# Replacements at a greasy, basic groove: worked steps on a minibinder

The target is a protein adenylyltransferase from Methanobacteriaceae, and the site is a helical surface with two characters. I102, V106, M109, L113, L116, P117 and I119 offer grease, while K88, R99, R101, K120 and K124 bring positive charge, with E105 among the few acidic exceptions. A binder has to cover the first group and answer the second. The structures here, and every call on whether a replacement raises, lowers or preserves binding, are computed, not measured.

Target sequence: MNRELLLKVTQKLRNDERVIFAYLYGSAARGTMREDSDVDIAVFLESPENDPLLEAGISLELEQILDRSVDVRIINHAPAIFINQVLKDGILLISKDDRLRINFEVKNMNEYLDFLPIIKAYDKKRSERYGIG

Starting binder, a 91-residue minibinder: SMTPEEKYERFEELDAEFRELAEEFAEVQKKAEESDDIEEKDELFLEALEIAQRMHSILRKMVEVDPENVEGLLHALMKAIFFLMDFLGLN

Each step alters the best design so far, and a replacement is kept only if it is predicted to improve on that design.

## L74F with N91Q

Problem: Binder L74, on helix 3, packs against target E105 and M109. Binder N91, in the tail loop, rests on target K88. In which direction does the pair L74F and N91Q push binding?

Solution: Downward, by prediction, so the starting design stays the best so far. Neither new side chain settles into a reliable modelled position. Phenylalanine's rigid ring may suit the leucine site poorly, but the two replacements arrive together and the blame cannot be divided.

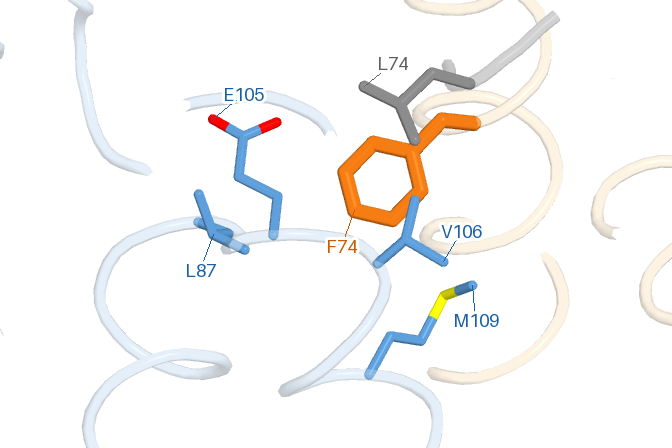
Close-up of L74F, with the old side chain gray, the new one orange and target residues L87, E105, V106 and M109 blue. Here and below, any dashes link polar atoms that lie close in one sampled model; the text goes by what most predictions agree on, which may be fewer bonds.

## V63Y with L74W

Problem: Binder V63, near the end of helix 2, packs on target I102; L74 sits on E105 and M109 as before. I only have budget for variants that improve binding. Does V63Y plus L74W qualify?

Solution: It doesn't; predicted binding goes down, and both original residues stay. The model cannot place either aromatic with confidence. Both are much larger than what they replace, so crowding is a plausible cause, though not one that can be pinned on either residue.

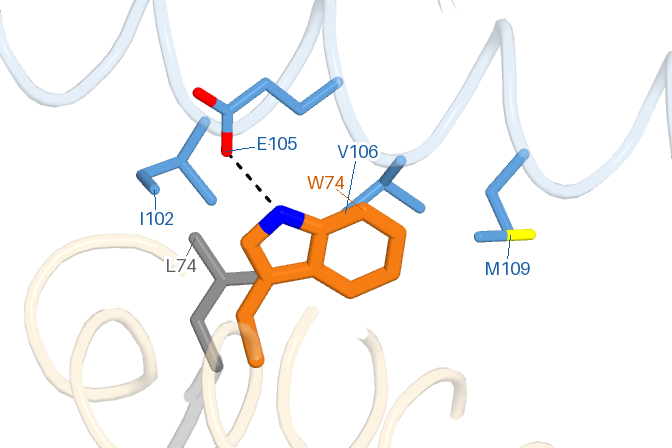
Close-up of L74W beside target residues I102, E105, V106 and M109.

## F45M with L59H

Problem: On helix 2 of the binder, F45 lies over target K120 and L59 packs on target V106. Is there any binding benefit from F45M and L59H together?

Solution: None is predicted; the pair is a liability and is dropped. The positions of both new side chains are uncertain. Histidine is more polar than leucine and so a weaker match for V106, but the loss of the F45 ring may matter as much.

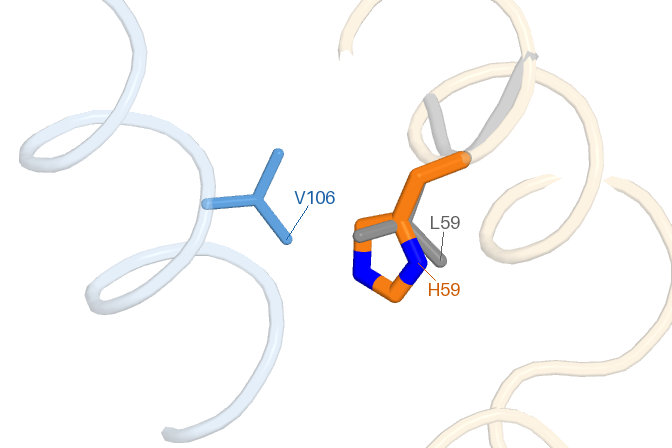
Close-up of L59H laid onto the earlier design's pose, with target residue V106.

## P67V

Problem: Binder P67 sits in the loop between helices 2 and 3 and packs on target R99. Is the P67V variant predicted to strengthen or weaken binding to the target?

Solution: Predicted to strengthen it, so V67 is carried forward. Valine keeps the packing on R99 and also reaches I102. The likely reason is that extra hydrophobic contact.

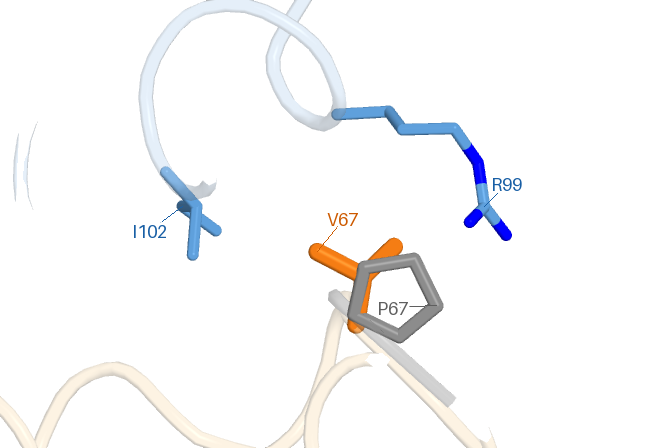
Close-up of P67V with target residues R99 and I102.

## L84P

Problem: Binder L84, well inside helix 3, packs on target L116. In which direction does L84P push binding?

Solution: Sharply downward, the computation suggests, and L84 stays. The proline has no dependable modelled position. Proline is a poor fit inside a helix, so the helix that presents this whole face of the binder is probably disturbed.

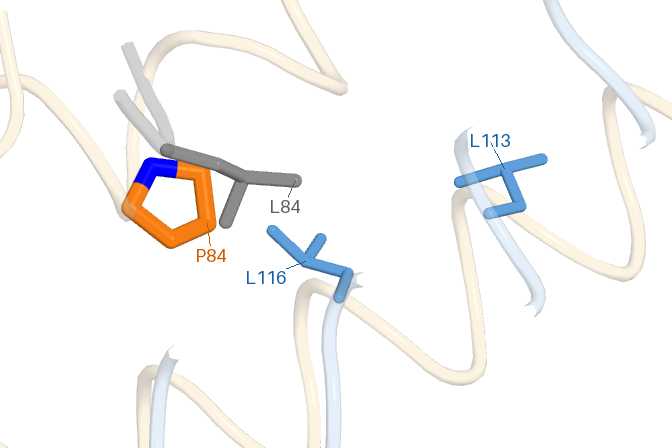
Close-up of L84P with target residues L113 and L116.

## L49F

Problem: Binder L49, on helix 2, packs on target P117. With money only for variants that improve binding, does L49F earn a place?

Solution: It doesn't; binding is predicted to fall, and the best design so far keeps L49. Yet F49 touches L113 and L116 as well as P117, and binder F82 picks up target L87. The contacts do not explain the loss. They do show that a longer list of neighbors is no guarantee of a better prediction.

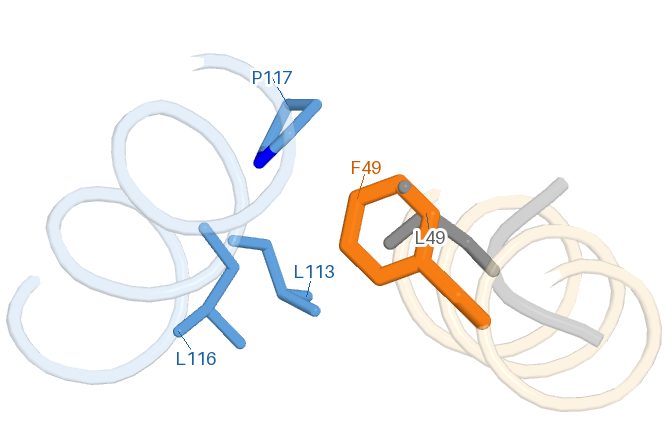
Close-up of L49F with target residues L113, L116 and P117.

## L84V with L88F

Problem: On helix 3 of the binder, L84 packs on target L116, and L88 covers L116, I119 and K120. Any binding benefit from L84V and L88F?

Solution: No; the pair is predicted to be a serious liability, and both leucines remain. Neither newcomer is placed confidently. One side chain shrinks while the other grows, so a mismatch in size is a fair guess, but this step cannot say which matters more.

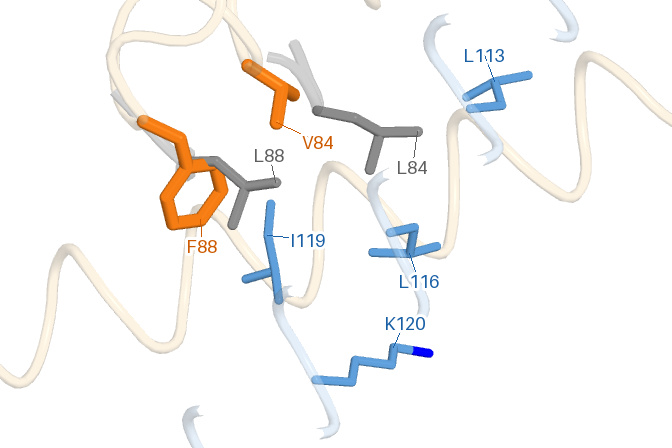
Close-up of L88F and L84V with target residues L113, L116, I119 and K120.

## F45A

Problem: F45 returns, this time alone. Its ring lies over target K120. Is F45A predicted to strengthen or weaken binding to the target?

Solution: Predicted to weaken it, and by a wide margin, so F45 stays. The model finds no trustworthy placement for A45 against the target. Alanine is probably too small to cover the lysine as the ring does.

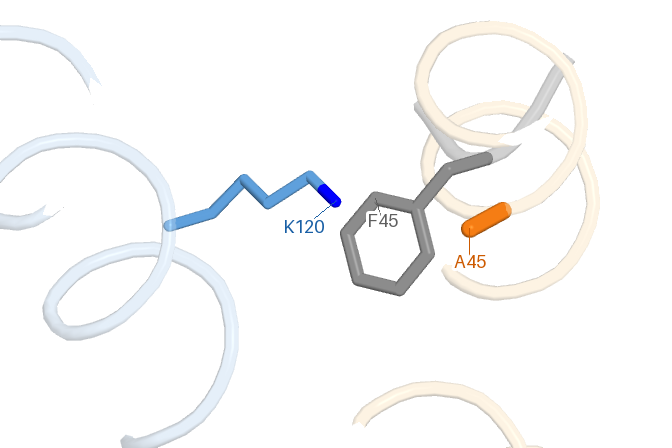
Close-up of F45A with target residue K120.

## L77F

Problem: Binder L77, on helix 3, packs on target M109. Which way does L77F move binding?

Solution: Down, according to the prediction, and L77 is retained. The new ring's position is not resolved with confidence. It is bulkier and stiffer than leucine, so it may simply fit less well beside M109.

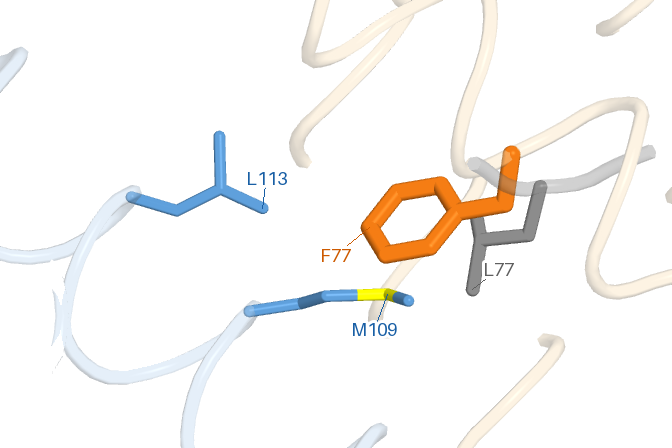
Close-up of L77F with target residues M109 and L113.

## L88Y

Problem: Binder L88, near the end of helix 3, packs on target L116, I119 and K120. Tyrosine would add a hydroxyl. Does L88Y qualify for a budget reserved for improvements?

Solution: It doesn't; predicted binding drops, and L88 stays. Y88 does hydrogen-bond to the backbone of L116 and still packs on L116 and K120, but it no longer touches I119. Elsewhere, binder F82 gains target L87, M85 gains target Q85, and D86 forms a salt bridge with target K88, while L74 loses E105. This mixed picture does not account for the result.

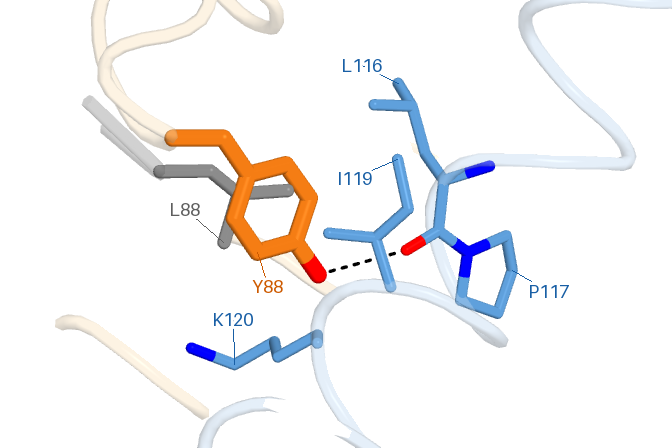
Close-up of L88Y with target residues L116, P117, I119 and K120.

## L46D

Problem: Binder L46, on helix 2, has no steady contact with the target. Any binding benefit from L46D?

Solution: Yes, a predicted benefit, and D46 joins the best design so far. It forms a salt bridge with target K120. The backbone of binder D42 also hydrogen-bonds to K120, and V63 packs on I102. Pairing an acid with a lysine is the likely source of the gain.

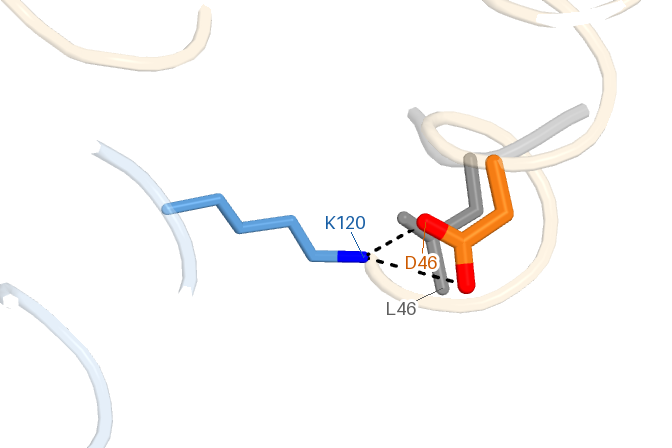
Close-up of L46D with target residue K120.

## L74K

Problem: In the best design so far, binder L74 packs on target I102, E105 and M109. Is L74K predicted to strengthen or weaken binding to the target?

Solution: Neither; predicted binding stays about the same, and L74 is kept. K74 gains a salt bridge with E105 and still packs on E105 and M109, but it loses I102 and lies close to the like-charged R101. Binder E71 now sits near E105, also a like charge, and R60 lets go of V106. Attraction and repulsion may roughly cancel.

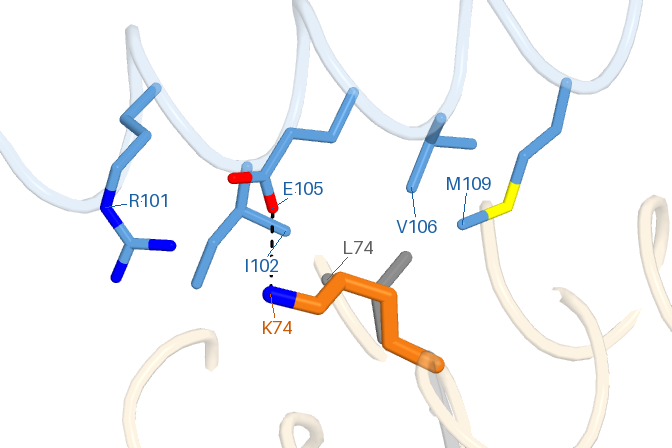
Close-up of L74K with target residues R101, I102, E105, V106 and M109.

## E71F

Problem: Binder E71, early in helix 3, forms a salt bridge with target R101. In which direction does E71F push binding?

Solution: Steeply downward in the prediction, so E71 stays. The ring has no confident placement. Phenylalanine carries no charge to pair with the arginine, which probably explains much of the loss.

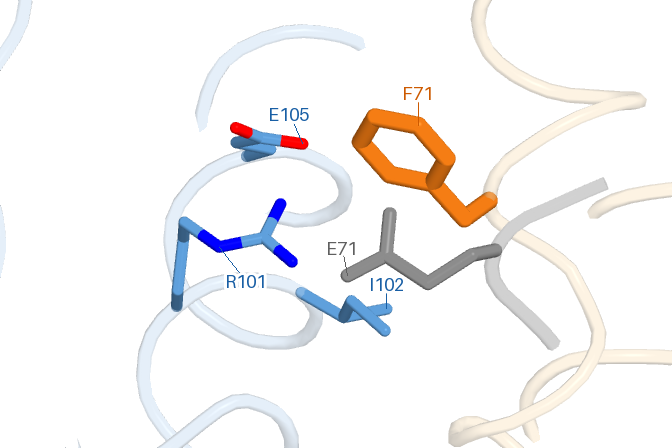
Close-up of E71F with target residues R101, I102 and E105.

## D46M

Problem: Binder D46 holds its salt bridge with target K120. Methionine is greasy and flexible. Does D46M qualify as an improvement worth paying for?

Solution: It doesn't; binding is expected to go down, and D46 remains. M46 makes only slight contact with K120. D42 now packs on K120 but loses its backbone hydrogen bond there, while R60 and V63 lose V106 and I102. An uncharged side chain cannot replace the salt bridge, the likeliest cause.

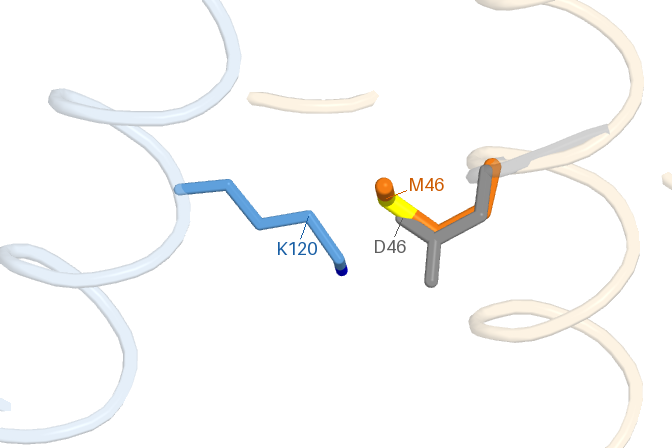
Close-up of D46M with target residue K120.

## V67P

Problem: Binder V67, in the loop, packs on target R99 and I102. Any binding benefit from V67P, now that its surroundings have changed?

Solution: None; it is a predicted liability, and V67 stays. P67 keeps R99 but loses I102. Binder H56 gains a hydrogen bond to target N110, and R60 loses V106. Losing the hydrophobic contact with I102 is the likely cost.

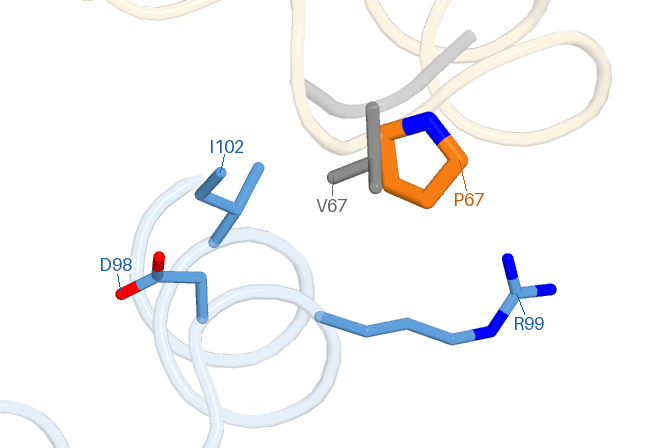
Close-up of V67P with target residues D98, R99 and I102.

## F82T with M85A

Problem: On helix 3 of the binder, F82 packs on target L87 and K88, and M85 packs on target Y112. Is the F82T and M85A variant predicted to strengthen or weaken binding to the target?

Solution: Predicted to strengthen it, and by a large margin, so both replacements are carried forward. T82 keeps K88 but gives up L87, and A85 still packs on Y112. Binder M78 gains K88, while L88 loses I119. The contacts alone do not explain so large a gain. Relief of crowding by smaller side chains is possible, and the credit belongs to the pair.

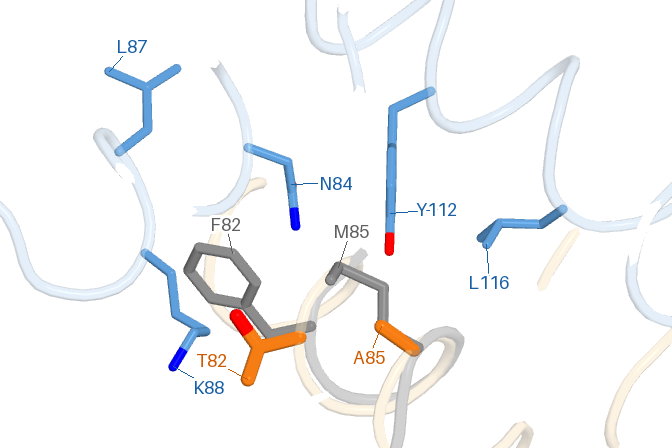
Close-up of F82T and M85A with target residues N84, L87, K88, Y112 and L116.

## D46F with M78L

Problem: Binder D46 forms its salt bridge with target K120, and M78, on helix 3, packs on target L87, K88 and M109. Which way do D46F and M78L together shift binding?

Solution: Downward, by prediction, and neither is kept. F46 packs on K120 without the salt bridge, and D42 loses its backbone hydrogen bond to K120. L78 keeps the contacts of M78, H56 gains a hydrogen bond to N110, and L88 regains I119. The lost charge at 46 is a reasonable suspect, but M78L has not been tested alone.

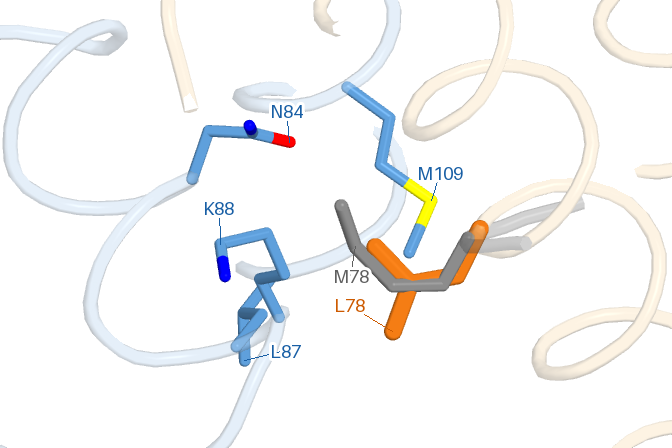
Close-up of M78L with target residues N84, L87, K88 and M109.

## The design that stands at the end

The overall best carries P67V, L46D, F82T and M85A, and is predicted to bind far more strongly than the starting design.

Final binder: SMTPEEKYERFEELDAEFRELAEEFAEVQKKAEESDDIEEKDELFDEALEIAQRMHSILRKMVEVDVENVEGLLHALMKAITFLADFLGLN

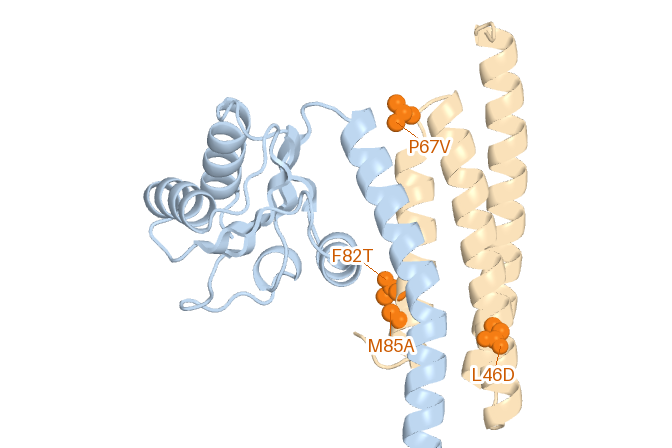
The whole final complex, with the target pale blue, the binder pale orange and the side chains that differ from the start shown as orange spheres.

## What this target wants from a binder

The predictions favor acids facing the basic residues: D46 toward K120 and E71 toward R101. Uncharged replacements score worse at both positions, although D46F is seen only alongside M78L. F45 should keep its ring over K120, since alanine there is strongly disfavored.

Along the greasy stretch, the predictions favor leucine at 49, 77 and 88 over the aromatics tried singly there. L84 should not become proline, and its change to valine fares badly in company with L88F. Position 74 tolerates lysine, while its aromatic replacements do poorly, though only in pairs. In the loop, valine beats proline at 67 in both directions of the exchange.

Near K88 and Y112, small T82 and A85 are favored as a pair; their separate shares are unknown. What the predictions advise against, then, is a proline within a helix, the loss of a charge that pairs with a lysine or arginine, and the assumption that a bigger side chain with more neighbors will raise predicted binding. Whether any of these designs truly binds remains unknown.